Editing a minibinder against an Aurantimicrobium pleckstrin homology domain protein

The starting design was a 69-residue minibinder with three helices and a long loop between the second and third, set against a bacterial pleckstrin homology domain-containing protein from Aurantimicrobium. All structures were computed, and every change in binding reflects a prediction of interface quality, not a measurement.

Target sequence: MPVVTLTNSTLHVEMSFWERVGSLSSNISIPLTSVVHATDDPTFIRHGLGFRVGGTGMPGFIAEGHFRKNGNRIFANWRRGEQVIVIELQGQKWDKLAIGCTDAKALATEINTAIAGLANN

Starting binder sequence: EEEEIEKLLDKLYDELEEVEEKGFDAKKIIKVFKKFKKEAKKKFGVPVSFPVSEEELKKLLEKIKKENQ

Here is the predicted structure of the unmutated complex.
Amino acid sequence: MPVVTLTNSTLHVEMSFWERVGSLSSNISIPLTSVVHATDDPTFIRHGLGFRVGGTGMPGFIAEGHFRKNGNRIFANWRRGEQVIVIELQGQKWDKLAIGCTDAKALATEINTAIAGLANN
Amino acid sequence: EEEEIEKLLDKLYDELEEVEEKGFDAKKIIKVFKKFKKEAKKKFGVPVSFPVSEEELKKLLEKIKKENQ
């Protein structure tokens, strides 16, 4: 399962070897100033990803890789049994990240709180 | 039935771990996914996709090796 962390005003998506192979991506680092919003969205894997241009897919079980929908570039790394956080970005390679996690609501709250903290400097 | 698919997924990850232990390369990884794709379709009628060229996978493996340092 991918690990989403916040360190030094940076959002990290750290993946195991096989998660990186299956999604055709190295680990991801995004400055928090480029993070727009995070949402727990349990339906995004079925309805939000669009067309897969690379990675691993097994409907209902695995959605990993590079996706495109309506001009958006979307990275997903999700397996059955995981919750889904959707992270909206600006000015980055990806427009959205859809990442499997254990508690999408808590993680979305943590990310959105960190973003709000940046605005109050 | 869902338990049977979970067992097939466990088998996939076991085979990938064996490839990693023996010094993995792109050809071996692709063979494991092709085997998994065949078994998933044959036993459960579930489609699996892994659309990557050997050369694209080789480039990714070099990046991943650097990250593990």
């Amino acid at each position: 399962m991918p690990v989403v962390t916040l360190t030094n005003s940076t959002l990290h998506v750290e993946m195991s070897f096989w998660e990186r192979v299956g999604s055709l991506s190295s680990n991801i680092s995004i400055p928090l100033t480029s993070v727009v919003h995070a949402t727990d969205d349990p339906t995004f894997i079925r309805h939000g990803l669009g067309f897969r241009v690379g990675g691993t897919g097994m409907p209902g079980f695995i959605a990993e890789g590079h996706f495109r929908k309506n001009g958006n570039r979307i990275f997903a790394n999700w397996r059955r049994g995981e919750q889904v956080i959707v992270i909206e970005l600006q000015g980055q390679k990806w427009d959205k990240l859809a990442i499997g996690c254990t508690d999408a609501k808590a993680l979305a709250t943590e990310i959105n709180t960190a973003i709000a903290g940046l605005a109050n400097n | 039935e869902e338990e049977e698919i979970e067992k097939l997924l466990d088998k996939l990850y076991d085979e990938l771990e064996e490839v990693e232990e023996k010094g993995f390369d792109a050809k071996k990884i692709i063979k494991v996914f092709k085997k998994f794709k065949k078994e998933a379709k044959k036993k459960f009628g579930v489609p699996v996709s892994f659309p990557v060229s050997e050369e694209e996978l080789k480039k990714l493996l070099e990046k991943i090796k650097k990250e593990n340092q």

The binder's first helix reached the target's Trp18, Phe61, Arg79 and Arg80. Its second helix and long loop gathered around the target's Met58, with the loop pairing backbone to backbone with strand residue Gly57. Its third helix lay along the target's Phe17, Arg20, Val21 and Leu24 through Asn27. Each variant was compared with its parent, the best design up to that point.

S49Q changed the binder's loop serine, which hydrogen bonded to the target's Arg52 and Gly57. The edit was predicted to be neutral and was not kept. The variant had no reliable pose, so it remained unclear whether glutamine preserved those bonds.

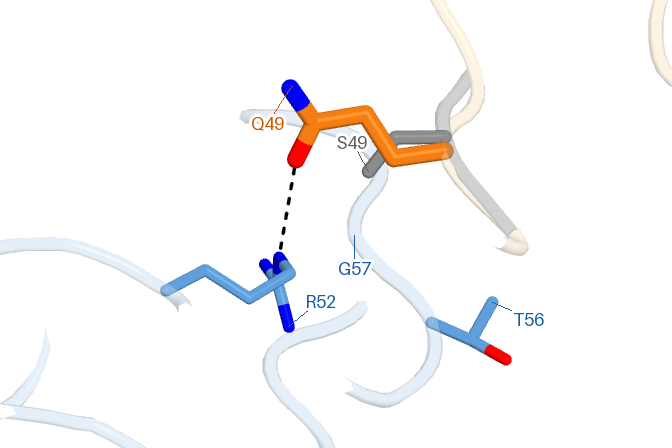
S49Q near the target's Arg52, Thr56 and Gly57, with the old side chain gray, the new one orange and target residues blue. Dashes in these pictures mark polar contacts in a single prediction; the description keeps to bonds found in a majority of the models.

A40G removed the methyl group of a second-helix alanine that made no steady contact with the target. Predicted affinity decreased, and the parent stayed. The complex could not be modelled with confidence. Glycine tends to destabilize helices, so the cost may have arisen within the binder.

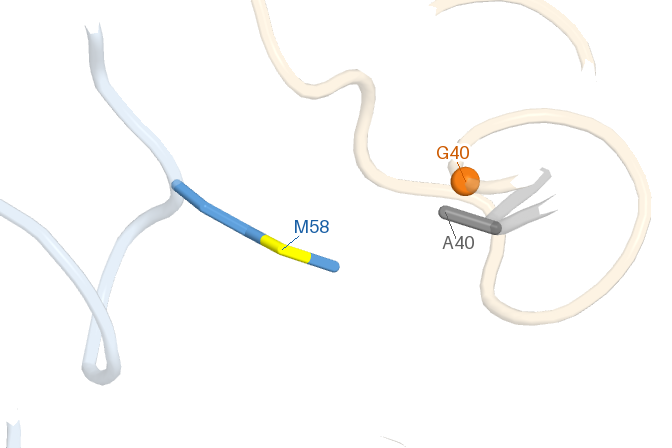
A40G beside the target's Met58.

I29V shortened a second-helix isoleucine that rested against the target's Trp18. This variant was a poorer predicted binder and was dropped. Its placement was uncertain, but in this parent the extra carbon may have helped the side chain reach the tryptophan.

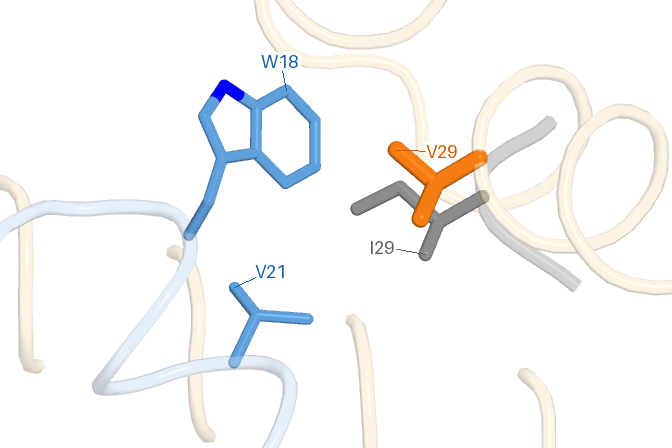
I29V with the target's Trp18 and Val21.

F33Y added a hydroxyl to a second-helix ring that only grazed the target's Thr56. The edit was computed to be favorable, and the variant became the parent. Tyr33 packed against Thr56, whose partly polar side chain plausibly suited a tyrosine. Other contacts shifted too. The binder's Ile29 moved from the target's Trp18 to Val21, Tyr13 traded packing on Arg79 for Trp18, Glu20 lost its hydrogen bond to Trp18, and Lys63 reached Ser26. The benefit may have come partly from this resettling.

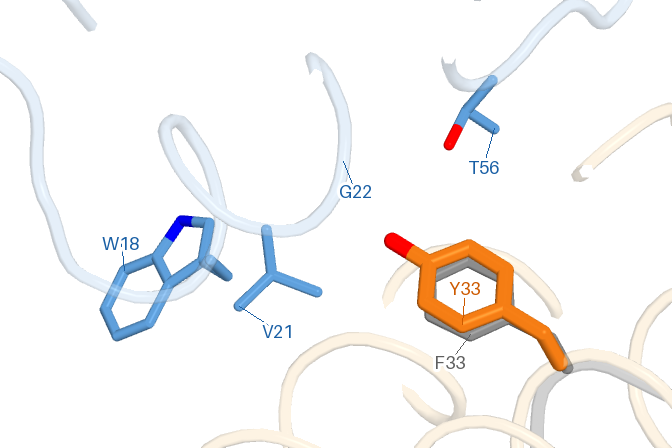
F33Y among the target's Trp18, Val21, Gly22 and Thr56.

L60Y put an aromatic ring in place of a third-helix leucine that lay against the target's Leu24 and Ser25. Predicted affinity decreased sharply, and the edit was discarded. No dependable pose emerged. The longer, rigid tyrosine probably fitted badly against this target loop.

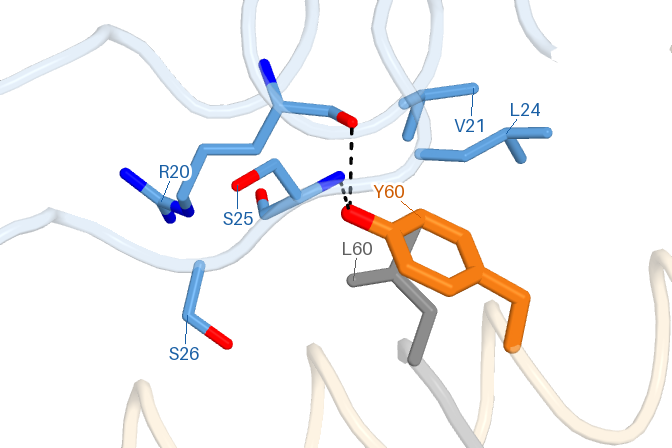
L60Y facing the target's Arg20, Val21, Leu24, Ser25 and Ser26.

E67N replaced a third-helix glutamate that formed a salt bridge with the target's Arg20, packed against Ser26 and Asn27, and hydrogen bonded to Asn27, including its backbone. The change was predicted to be strongly deleterious and was not kept. The binding mode became uncertain. Asparagine is shorter and uncharged, and either difference could have broken this network.

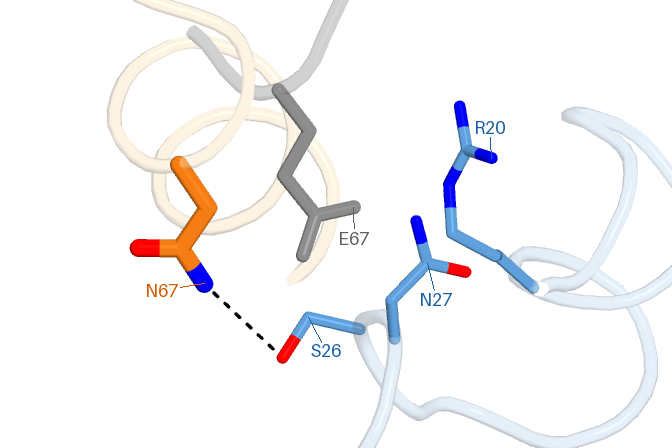
E67N next to the target's Arg20, Ser26 and Asn27.

I5W+F36I enlarged the binder's Ile5, which touched the target's Phe61 from the first helix, and shrank Phe36, which touched Met58 from the second. The pair was computed to be highly unfavorable, leaving the parent in place. There was no trustworthy structure to inspect. Crowding by tryptophan or a gap left by isoleucine could have been responsible, and the two were not separated.

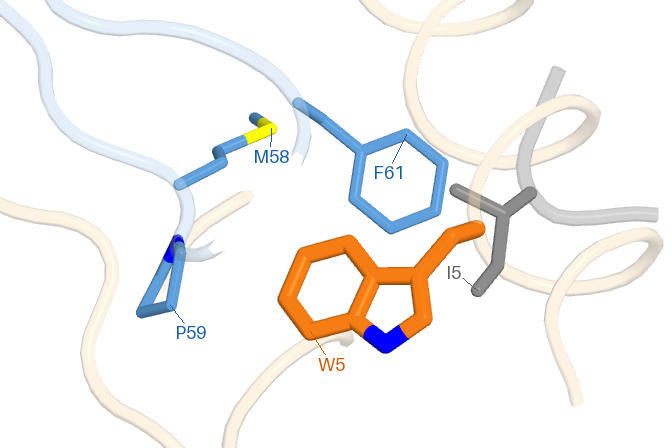
I5W with the target's Met58, Pro59 and Phe61.

E20G+V46I altered the binder's Glu20, a first-helix residue then lying against the target's Phe17, and Val46, a loop residue on Met58. Predicted affinity was essentially unchanged, and neither edit was carried forward. Ile46 stayed on Met58, while Gly20 only brushed Trp18. The binder's Phe24 and Ile29 gained contact with Trp18 and Phe50 with Gly22, as Tyr13 left Trp18 and Ile29 left Val21. These gains and losses may have balanced.

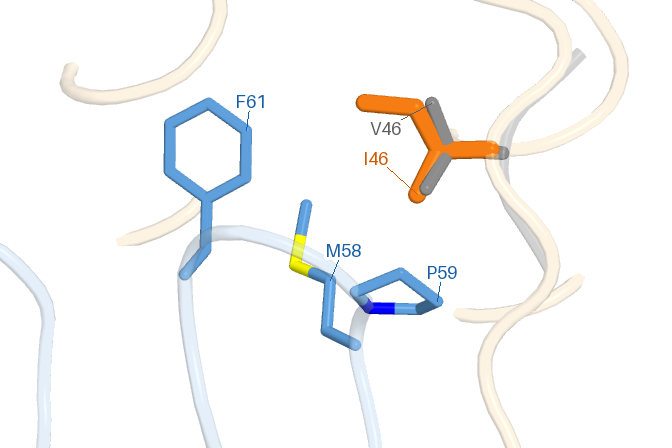
V46I alongside the target's Met58, Pro59 and Phe61.

V46F placed a ring at the same loop position, where valine packed against the target's Met58. The result was a much poorer predicted binder, and it was set aside. Its pose was unresolved. Since isoleucine had been accommodated in the paired variant, the site seemed to have room for one more carbon but not a phenyl ring.

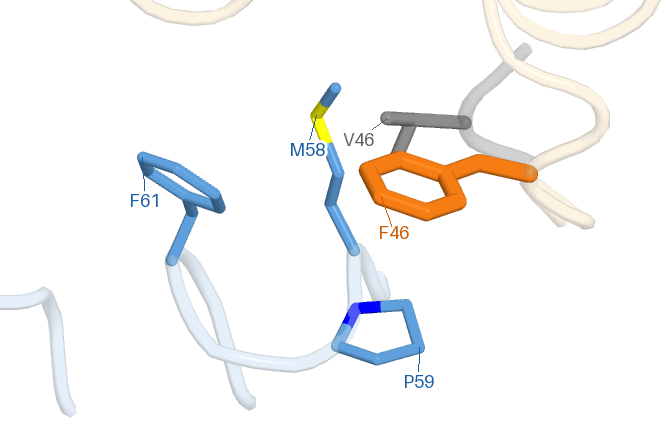
V46F near the target's Met58, Pro59 and Phe61.

E20F exchanged the binder's glutamate beside the target's Phe17 for phenylalanine. Predicted affinity fell steeply, so the parent was retained. The variant could not be placed reliably. Glycine had been tolerated here alongside V46I, which suggested that the added bulk mattered more than the lost charge.

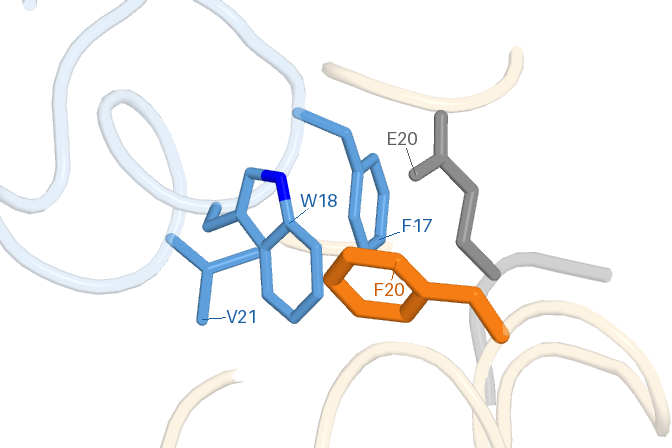
E20F by the target's Phe17, Trp18 and Val21.

E67D kept the binder's negative charge but shortened the side chain that linked the target's Arg20, Ser26 and Asn27. It was computed to be very unfavorable and was dropped. The prediction settled on no clear arrangement. Charge alone was apparently insufficient, perhaps because aspartate could not reach both the arginine and the Asn27 backbone.

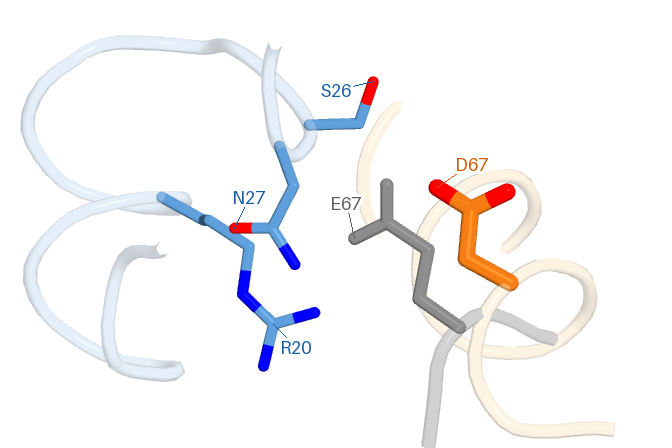
E67D with the target's Arg20, Ser26 and Asn27.

E67S swapped that glutamate, with its salt bridge to the target's Arg20 and its bonds to Asn27, for a small hydroxyl side chain. This variant was a far poorer predicted binder and was not kept. It too lacked a credible pose. Asparagine, aspartate and serine are all shorter than glutamate, making reach the simplest shared explanation.

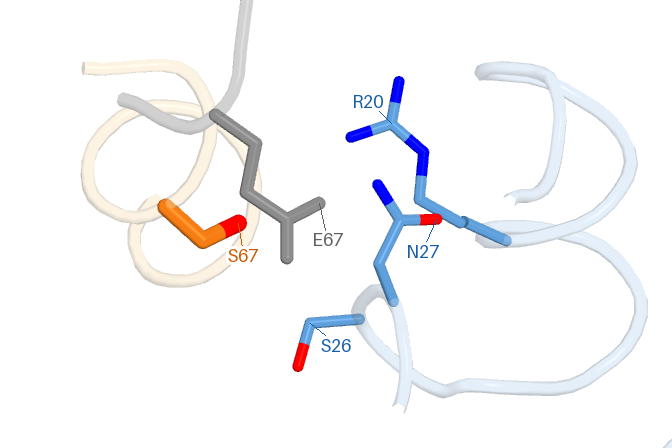
E67S opposite the target's Arg20, Ser26 and Asn27.

N68D converted the neighboring binder asparagine, which hydrogen bonded to the target's Arg20, into an acid of similar size. The edit was predicted to be beneficial and was carried forward. Asp68 formed a salt bridge with Arg20, although the binder's Lys63 lost contact with Ser26. A second carboxylate beside the arginine likely added electrostatic attraction without demanding more space.

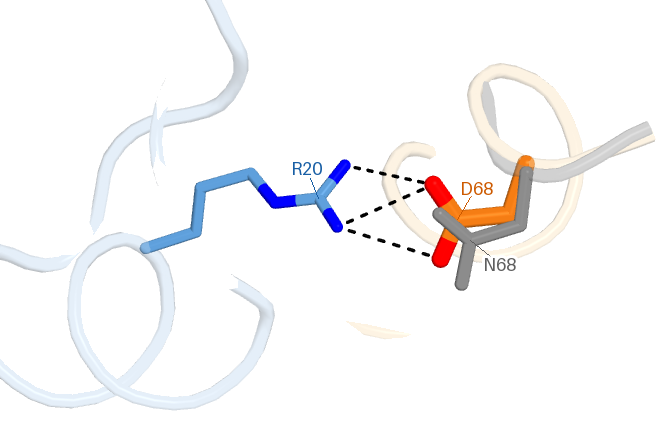
N68D and the target's Arg20.

F24L replaced the binder's phenylalanine in the loop after the first helix, where it leaned on the target's Phe17. The edit was computed to be neutral, and the parent stood. The new leucine touched both Phe17 and Trp18. The binder's Glu20 exchanged its Phe17 contact for a hydrogen bond to Trp18, and Phe50 reached Gly22. An aliphatic side chain seemed to cover this aromatic patch about as well as a ring.

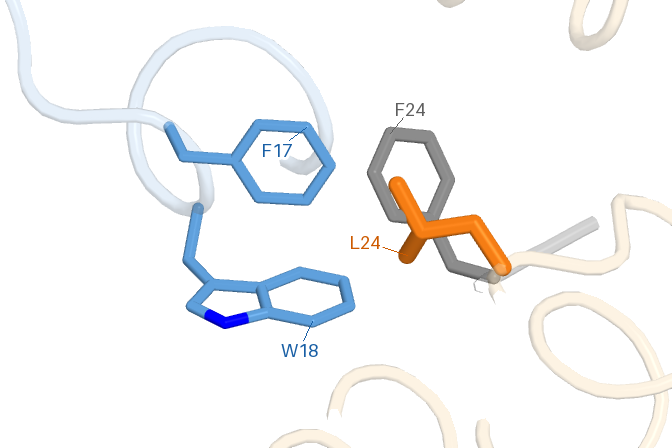
F24L beside the target's Phe17 and Trp18.

I29V was next made on the parent carrying F33Y+N68D, in which the binder's Ile29 packed against the target's Val21. Predicted affinity increased, and this variant became the parent. Val29 made only marginal contact with Val21, and no new contacts explained the gain. The same edit had been unfavorable when Ile29 rested on Trp18, so its effect apparently depended on the surrounding packing.

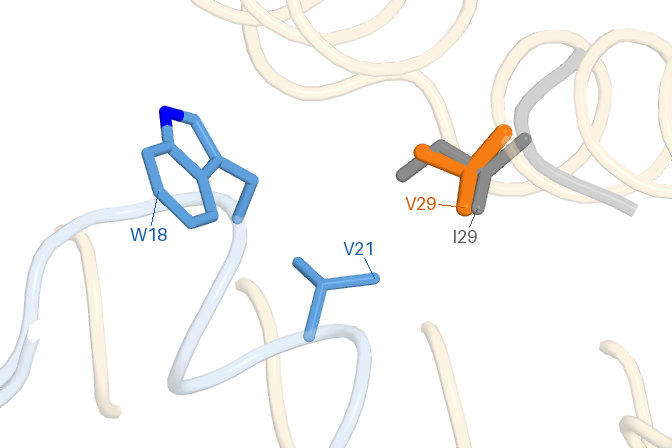
I29V shown with the target's Trp18 and Val21.

E2D+A40N shortened the binder's Glu2, salt bridged to the target's Arg80, and enlarged Ala40, which by now grazed Met58. Together they were predicted to be severely deleterious and were discarded. Asp2 kept the salt bridge and added contact with Phe61, while Asn40 made no steady contact. The first helix gained packing on Met58, Phe61 and Arg79, but the binder's Tyr33 left Thr56, Pro47 left Pro59, and Ser49 lost its backbone pairing with Gly57. Asparagine, a poor helix former, may have disturbed the adjoining loop, though this variant could not separate the edits.

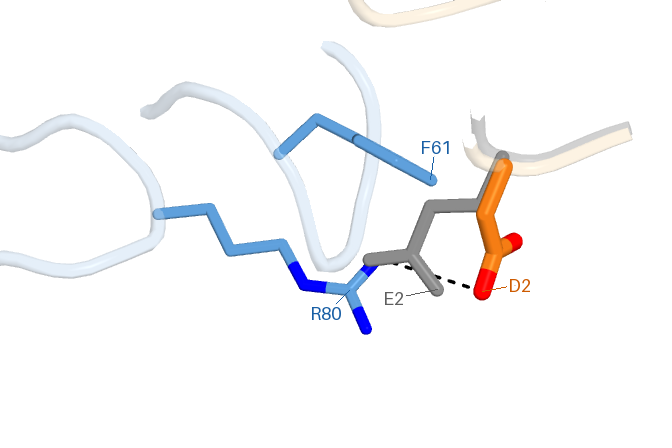
E2D with the target's Phe61 and Arg80, the old binder superimposed on the new pose.

Y13F removed the hydroxyl from a first-helix tyrosine that packed on the target's Trp18 and hydrogen bonded to Arg79. The change was computed to be unfavorable and was not retained. Phe13 packed against both residues but made no hydrogen bond. The hydroxyl's bond to the arginine was probably worth more than the added packing.

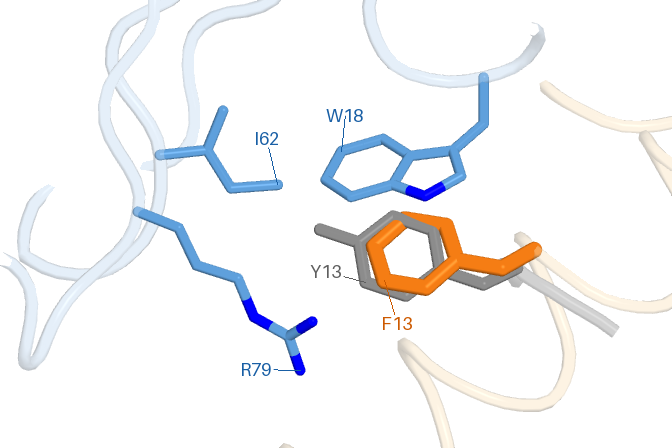
Y13F among the target's Trp18, Ile62 and Arg79.

F24L+F50I replaced two binder loop rings: Phe24, on the target's Phe17, and Phe50, on the target's Val21, Leu24 and Thr56. This variant was a better predicted binder and became the parent. The binder's Leu24 stayed on Phe17, while Ile50 only skimmed Gly55 and Thr56. In the first helix, Ile5 gained the target's Met58, and Glu6 and Leu9 gained Phe61. The binder's Tyr33 lost Thr56, Pro47 lost Pro59, and Ser49 lost its hydrogen bond to Arg52. Less bulk may have let the first helix settle closer. F24L had been neutral on an earlier parent, which hinted at F50I or the combination, but F50I was never tested alone.

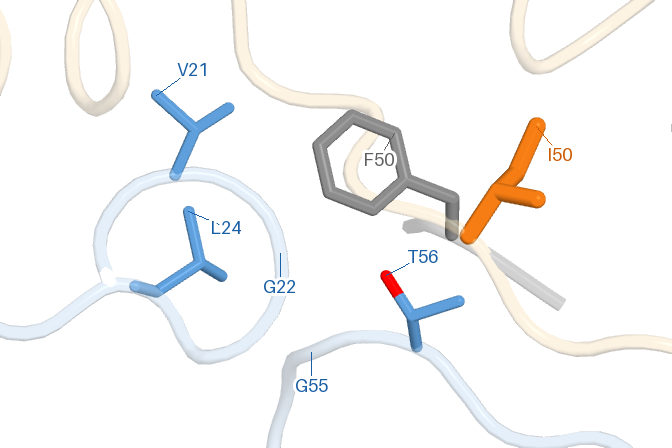
F50I with the target's Val21, Gly22, Leu24, Gly55 and Thr56.

E2D was then made singly, shortening the binder glutamate paired with the target's Arg80. Predicted affinity barely moved, and the parent was kept. Asp2 preserved the salt bridge and touched Phe61, so either acid appeared to serve. This pointed to A40N as the likelier cause of the earlier pair's loss, although the parents differed.

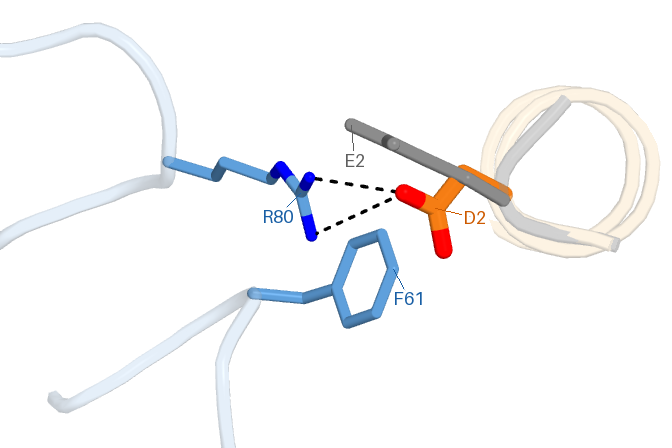
E2D near the target's Phe61 and Arg80.

The best design overall carried F24L+I29V+F33Y+F50I+N68D. It was a far better predicted binder than the starting design, and its interface was modelled with confidence.

Final binder sequence: EEEEIEKLLDKLYDELEEVEEKGLDAKKVIKVYKKFKKEAKKKFGVPVSIPVSEEELKKLLEKIKKEDQ

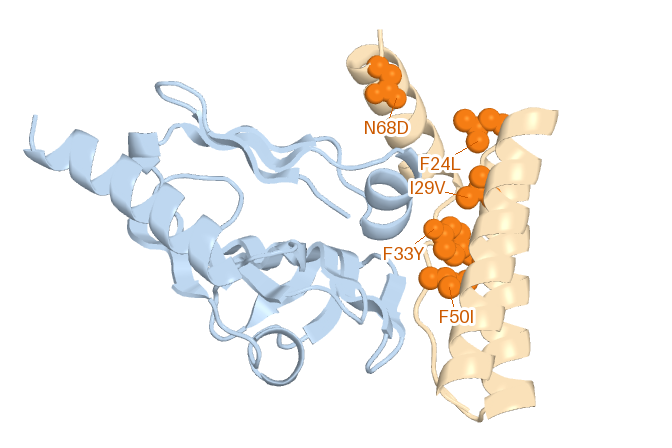
The whole final complex, with the target pale blue, the binder pale orange and side chains that differ from the start as orange spheres.

The predictions favored a binder that met the target's arginines with polar partners and covered its hydrophobic patches without excess bulk. The target's Arg20 was best served by two acids, a full-length glutamate at binder position 67 that also reached Asn27, and an aspartate at 68. Arg79 favored the hydroxyl of the binder's Tyr13, while Arg80 accepted either acid at position 2.

In the final model, the binder's Ile5, Phe36, Val46 and Val48 surrounded the target's Met58, Ile5 and Leu9 covered Phe61, and Ser49 kept its backbone pairing with Gly57. The binder's Leu16, Val29, Leu60, Leu61 and Ile64 covered the target's Phe17, Trp18, Val21 and Leu24. The predictions also favored tyrosine at binder position 33, leucine at 24 together with isoleucine at 50, and valine at 29 only in the later background. They disfavored shortening Glu67, placing aromatic rings at 20, 46 or 60, combining I5W with F36I, and replacing Ala40 with glycine or, probably, asparagine.